# Antibody mutations against a Streptomyces Fic family toxin

Target, a Fic family toxin-antitoxin toxin component (possibly one domain): MDLTIDLPWLLELARTQLGDPDVTDWGALEAARARHCFRVMDGLIYDQPHHRAAALFHSLCRVPALEHSNALFGITVAAGYLHASGRTARFTAKEAADLAEQVTAGDVDIRALADTLKEWTERA

Starting antibody Fv: VH: EVQLVQSGAEVKKPGESLRISCKGSGYTSTVYDIEWVRQMPGKGLEWMGDIYLYNKKTNYSPSFQGHVTISADKSISTAYLQWSSLKASDTAMYYCARGPEFFPFLFLYWGQGTLVTVSS VL: DIVMTQTPLSLPVTPGEPASISCKSSQSFSPNEEFSGFLTWYLQKPGQSPQLLIYWVSNRASGVPDRFSGSGSGTDFTLKISRVEAEDVGVYYCQNSLDLPITFGQGTKLEIK

Predicted starting complex, target first:
Amino acid sequence: MDLTIDLPWLLELARTQLGDPDVTDWGALEAARARHCFRVMDGLIYDQPHHRAAALFHSLCRVPALEHSNALFGITVAAGYLHASGRTARFTAKEAADLAEQVTAGDVDIRALADTLKEWTERA
Amino acid sequence: EVQLVQSGAEVKKPGESLRISCKGSGYTSTVYDIEWVRQMPGKGLEWMGDIYLYNKKTNYSPSFQGHVTISADKSISTAYLQWSSLKASDTAMYYCARGPEFFPFLFLYWGQGTLVTVSS
Amino acid sequence: DIVMTQTPLSLPVTPGEPASISCKSSQSFSPNEEFSGFLTWYLQKPGQSPQLLIYWVSNRASGVPDRFSGSGSGTDFTLKISRVEAEDVGVYYCQNSLDLPITFGQGTKLEIK
């Protein structure tokens, strides 16, 4: 079963995990949501849970939607998505910070990001 | 609601062994760490180590490596802290703690504490 | 090991007045300001287990009154109580949760004078 998430889900994570920062770019938020579940013909472009988590993570880190904590938002959403998909990722605080910094800096593309997230789910 | 329930207070003599427990409830996964924290009488908090309940991998603070053993039984969501030979300096309050289910870097939930008294 | 240094260690306060507690780390938590959030504050009330107060520098845990606020970045962090109440008595600890070993500050004992 392929989990897809919506804007209320994203906003609830921001509210409960990040102290409810203001949304400064609703378009960026919707773009991330739309990206992770985008379909062509009969199928999702991101056809694996770790690919969809990477799409969310990458979009939220690279195109800020919140007044602050956008990189932390990206990894929090990716972790929450994987958990809700039954593929809980295991990582340290340092690993999360390092990965999010790389994504924010543009040093990691979605494919490499998805591979890292997959490795983190295999530790569980 | 997540709860961590620790075993009861212990009064022991130097040289005796001891195992105390921390049982988690209110969640359905073992994909989290249980952390152990010591508080000596009148002193601050000291992280002792943790165990990842799913695969039982442990990390120890250098100050406690070799002095205690951390273990778990994931079938009953329980972590253990154990001494093979207690010393009077082990007299302290021992807490267990854990973070939220999928983002575990906070000590969000704390057990009630287990007081260990080691005296002649 | 990241050493967390709190000041003051003892903080007597008149009810209704503000209080401020400093926490300094021996190393920066992250060059990215958004990850300074691995600095956490706990309150241990007399006779109780520690409880999460502020996580990731500035986020209040569920049920924590808005008179509590956290701020800071790099190596310097602050917990503020805008108007101290009798129920705020206890020992406040900052915590490094970025890197192993996990470390706590020495604690700041807040008392009503």

The site is mostly helical, running from Q17 and L18 across L72 and H83 to A93 and K94, with a loop carrying T88 to T92. Binder residues are marked HC (heavy chain) or LC (light chain) and numbered sequentially along each chain; unmarked residues are the target's. All structures and binding changes here come from computational prediction, not measurement. Each trial is compared with the parent sequence, the best design so far.

## The third loops and the helices

Trial 1 changes HC E to T at position 101 and HC F to I at position 102. Both original residues touch H83, and the phenylalanine also meets A79 and G80. The pair is predicted to be neutral and is dropped. The pose shifts, with HC T101 still against H83 and HC I102 reaching only A79.

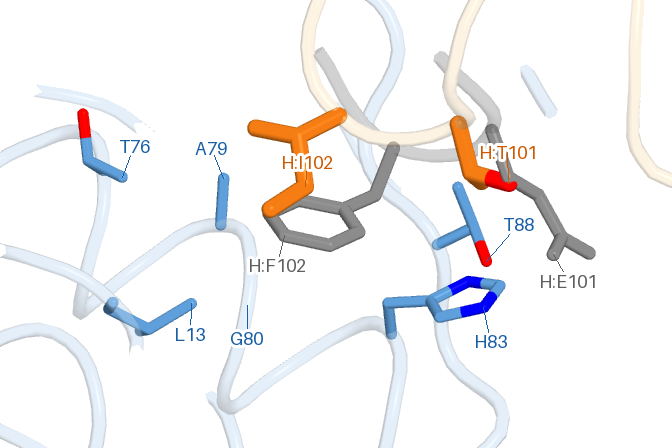
HC E to T at 101 and F to I at 102 near A79, G80 and H83, with old side chains gray, new ones orange and target residues blue. The close-ups each come from a single predicted structure, whose polar contacts are dashed; some don't hold up in repeat predictions, and the text doesn't count them.

Trial 2 changes LC L to W at position 98, where leucine rests on A93 and K94 and shares a backbone hydrogen bond with K94. Predicted affinity rises, and this becomes the parent sequence. In a shifted pose, LC W98 adds a backbone bond with A93 and extends to A97. The broad ring probably suits a surface of small alanines.

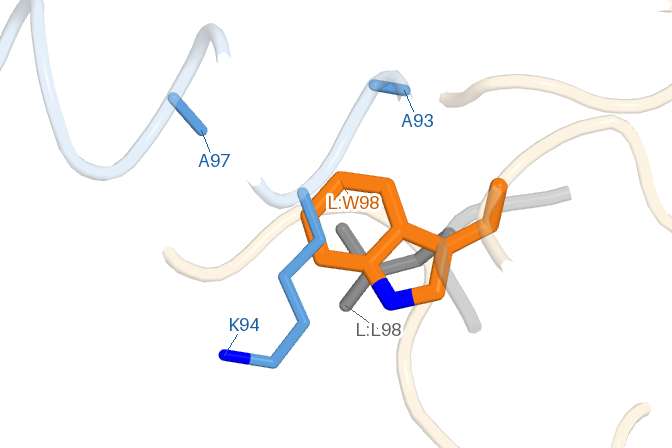
LC L to W at 98, with A93, K94 and A97.

## The R90 loop and its flanks

Trial 3 changes HC Y to D at position 52, removing a ring that lies against R90. The variant ranks better and is carried forward. HC D52 touches T88, while HC D50 gains a salt bridge to R90. A smaller, acidic neighbour may let the arginine settle among the binder's carboxylates.

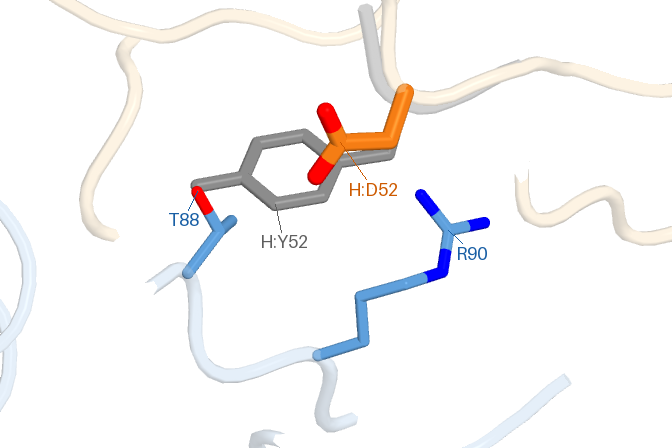
HC Y to D at 52 near T88 and R90, with the old binder laid onto the new pose.

Trial 4 changes HC V to N at position 31, which touches T88, and LC S to P at position 36, which has no stable contact. The modelled interaction gets stronger, so both stay. HC N31 only grazes H83, and LC P36 sits against L72, although LC E34 loses backbone bonds to N70 and A71. Proline may help cover the hydrophobic leucine, but neither mutation is tested alone.

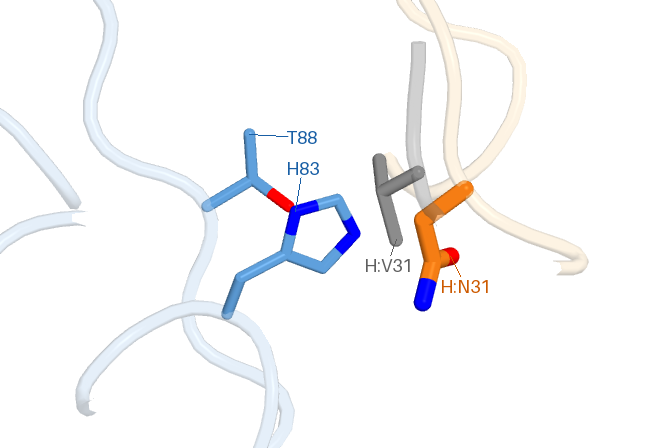
HC V to N at 31, with H83 and T88.

Trial 5 changes LC L to Y at position 100, a contact with T92. It is predicted to be deleterious and is discarded. Tyrosine still meets T92, but the salt bridge from HC D50 to R90 disappears, perhaps because the ring crowds that corner.

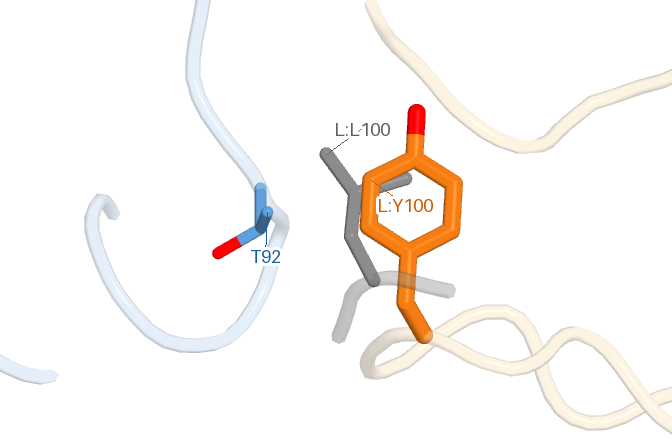
LC L to Y at 100, beside T92.

Trial 6 changes HC D to E at position 50, a salt-bridge partner of R90, and LC F to M at position 38, which covers L72 and A93. The ranking hardly moves, and the parent sequence stands. Both replacements keep those contacts, consistent with conserved charge and hydrophobicity. HC D52 gains a bridge to R90, while LC loop contacts are traded.

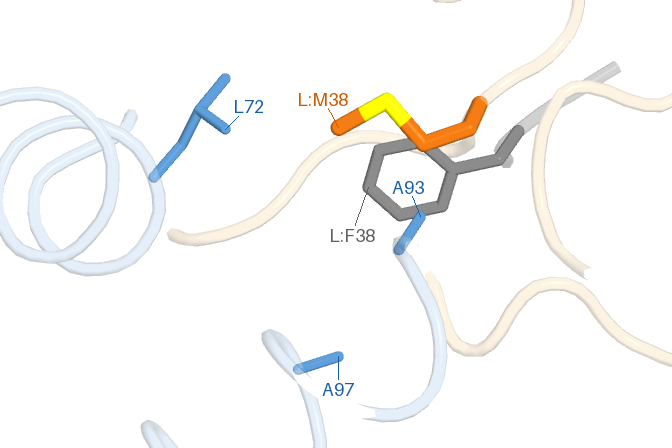
LC F to M at 38, with L72, A93 and A97.

Trial 7 changes HC D to G at position 33, another salt bridge to R90. Predicted affinity holds level, and the mutation is not kept. Glycine scarcely reaches R90, so the nearby HC D50 may be enough to pair with the charge.

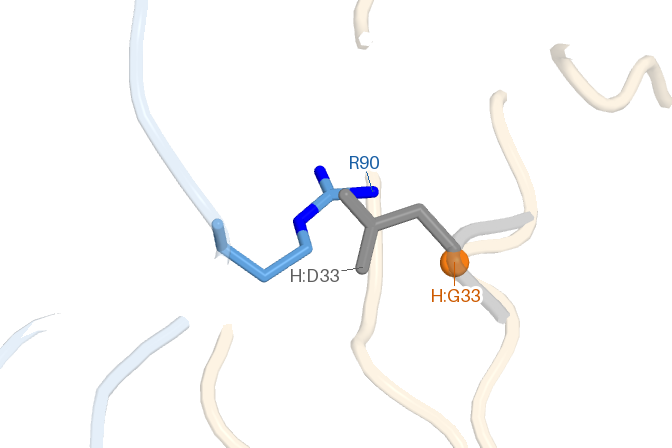
HC D to G at 33 near R90, with the old binder laid onto the new pose.

Trial 8 changes HC N to H at position 55, which has no lasting contact. The variant ranks about the same and is set aside. Histidine only brushes T88, apparently too peripheral to matter.

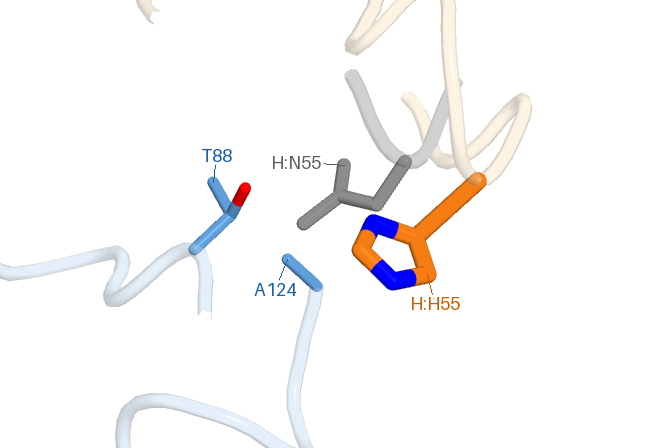
HC N to H at 55, with T88 and A124.

Trial 9 changes HC D to S at position 33, the R90 partner, and HC N to R at the noncontacting position 55. Together they are predicted to be neutral, and neither is retained. Serine hydrogen-bonds to R90, and arginine reaches the backbone of T121 and R123. These bonds may merely offset the lost salt bridge.

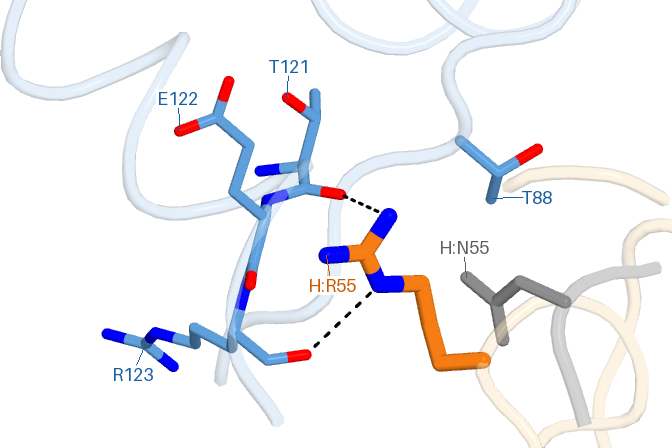
HC N to R at 55, with T88, T121, E122 and R123.

Trial 10 changes HC D to E at position 52 and HC N to S at position 59. Both originals now skim R90, and the aspartate also skims T88. The modelled interaction is essentially unchanged, as is the parent sequence. HC E52 lies against R90 and HC S59 hydrogen-bonds to it, suggesting that the arginine already has enough partners.

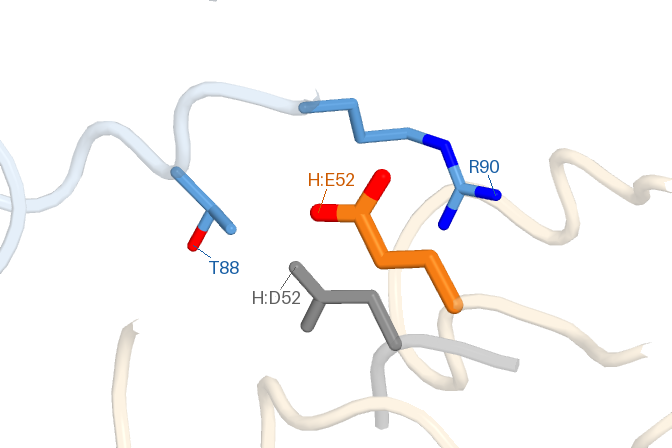
HC D to E at 52, with T88 and R90.

Trial 11 changes HC Y to P at position 54, currently out of steady contact, and LC L to M at position 100, against T92. The variant ranks level and is left behind. Proline makes no stable contact, and methionine keeps T92. Its flexible chain probably fits where tyrosine's ring is awkward.

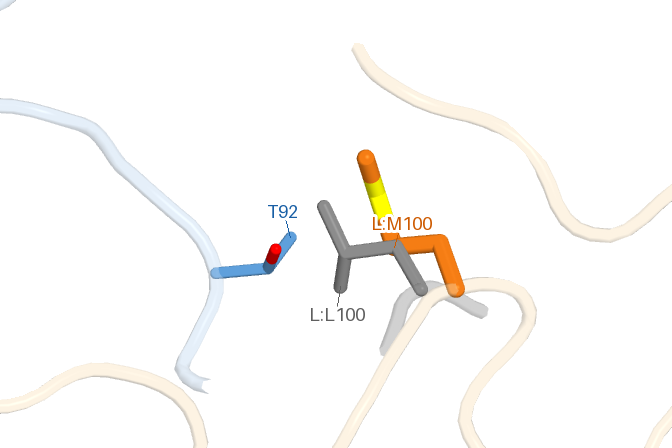
LC L to M at 100, beside T92.

## The rim and the central helical face

Trial 12 changes LC P to K at position 31, which touches A97 and target E101, and LC N to R at position 59, which has no steady partner. The pair is predicted to be beneficial and joins the parent sequence. Lysine holds no contact, and arginine just reaches L18, G19 and H68. LC E34 gains bonds to the backbone of S69 and N70, and HC F103 meets Q17. The benefit may be indirect and cannot be assigned to either mutation.

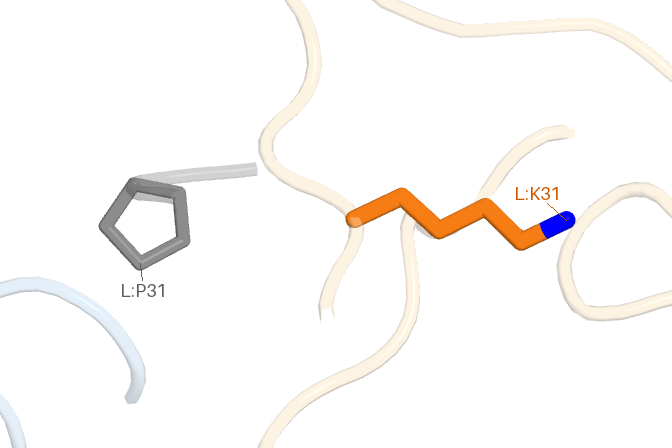
LC P to K at 31, with the old binder laid onto the new pose and no target residue close enough to draw.

Trial 13 changes HC D to G at position 33, the R90 partner, and LC D to R at position 99, which hydrogen-bonds to T92 and touches K94. Predicted affinity falls sharply, and the variant is discarded. The model cannot place the binder reliably, so new contacts are unknown. Since the glycine is neutral in an earlier parent sequence, suspicion falls on putting a positive charge beside K94.

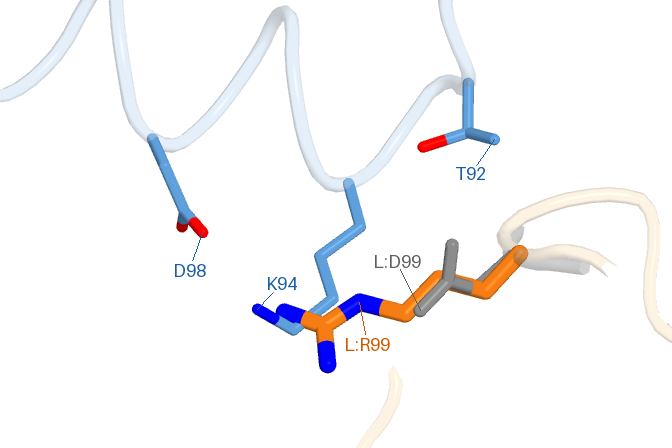
LC D to R at 99 near T92, K94 and target D98, with the variant laid onto the earlier design's pose.

Trial 14 changes HC Y to P at position 54, HC E to H at position 101 and HC F to Y at position 105. The first has no steady contact, the second hydrogen-bonds to H83, and the third touches T92. The variant ranks better, and all three are kept. HC H101 rests against H83, HC P54 grazes T88, and HC Y105 skims F91 and T92. HC F103 gains I75, which may improve hydrophobic burial, though contacts are lost elsewhere and no single cause emerges.

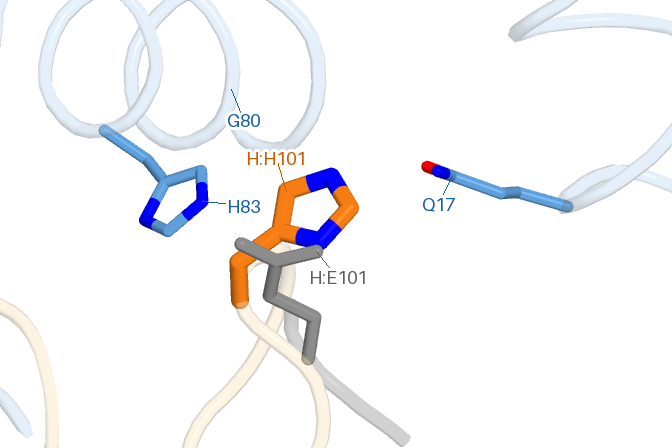
HC E to H at 101, with Q17, G80 and H83.

Trial 15 changes HC P to G at position 104, where proline lies against F91 and T92. The modelled interaction strengthens, giving a new parent sequence. Glycine has no stable contact, but the HC P100 backbone now bonds to Q17, HC S29 to H83 and HC K57 to R123. Added flexibility probably lets the loop settle differently.

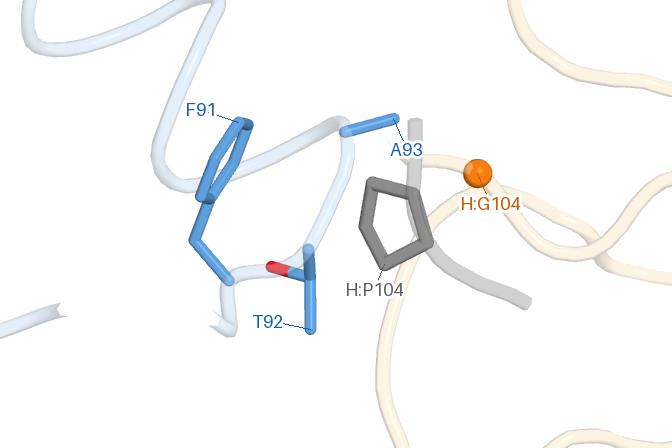
HC P to G at 104, with F91, T92 and A93.

Trial 16 changes LC F to S at position 35 and LC F to Q at position 38. The first ring covers A71, L72, A96 and A97, and the second L72 and A93. The pair is predicted to be strongly deleterious and is dropped. Serine loses contact, glutamine keeps only A93, and HC H101 and HC F102 lose bonds to Q17. Uncovering this hydrophobic patch likely unsettles the wider interface.

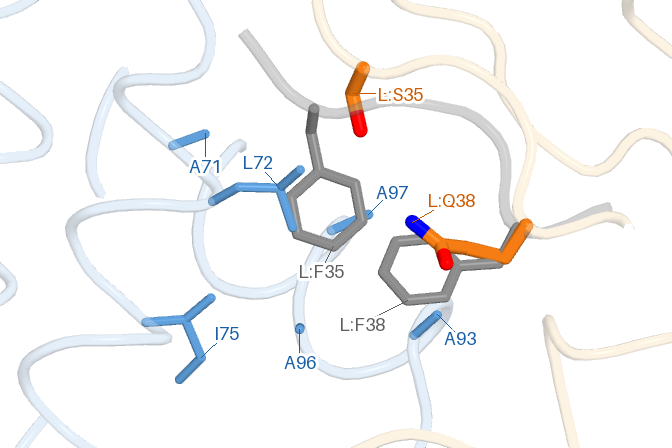
LC F to S at 35 and F to Q at 38, with A71, L72, I75, A93, A96 and A97.

## What the target favors

The best design comes from trial 15 and ranks far above the start, with a confidently predicted interface: VH: EVQLVQSGAEVKKPGESLRISCKGSGYTSTNYDIEWVRQMPGKGLEWMGDIDLPNKKTNYSPSFQGHVTISADKSISTAYLQWSSLKASDTAMYYCARGPHFFGYLFLYWGQGTLVTVSS VL: DIVMTQTPLSLPVTPGEPASISCKSSQSFSKNEEFPGFLTWYLQKPGQSPQLLIYWVSRRASGVPDRFSGSGSGTDFTLKISRVEAEDVGVYYCQNSWDLPITFGQGTKLEIK

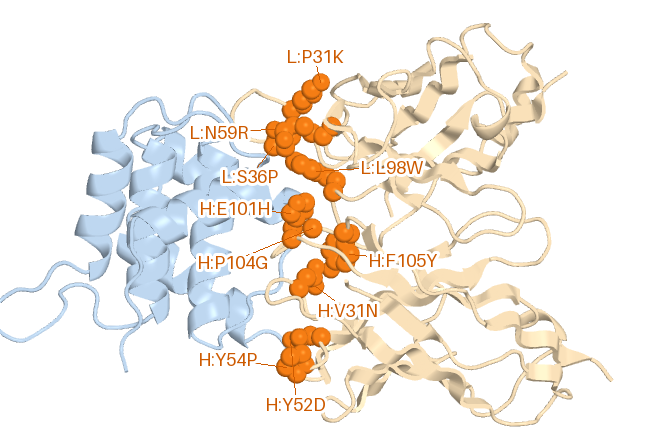
The whole final complex, with the target pale blue, the binder pale orange and side chains that differ from the start as orange spheres.

The predictions favor hydrophobic cover around L72, A93 and A97, supplied by LC F35, LC P36, LC F38 and LC W98. HC F103 extends it to I75 and F91, and HC F102 covers A79 to H83, although isoleucine there is tolerated in one pairing. Flexible glycine at HC 104 is preferred over proline, with the loop's backbone bonding to Q17.

R90 favors acidic company from HC D50 and HC D52, while HC D33 appears replaceable. Near T92 and K94, the predictions support aspartate at LC 99 and leucine or methionine at LC 100. They argue against tyrosine at LC 100, polar residues at both LC 35 and LC 38 and, less certainly, arginine at LC 99. Extra polar contacts from HC 55 or HC 59 bring no evident predicted gain.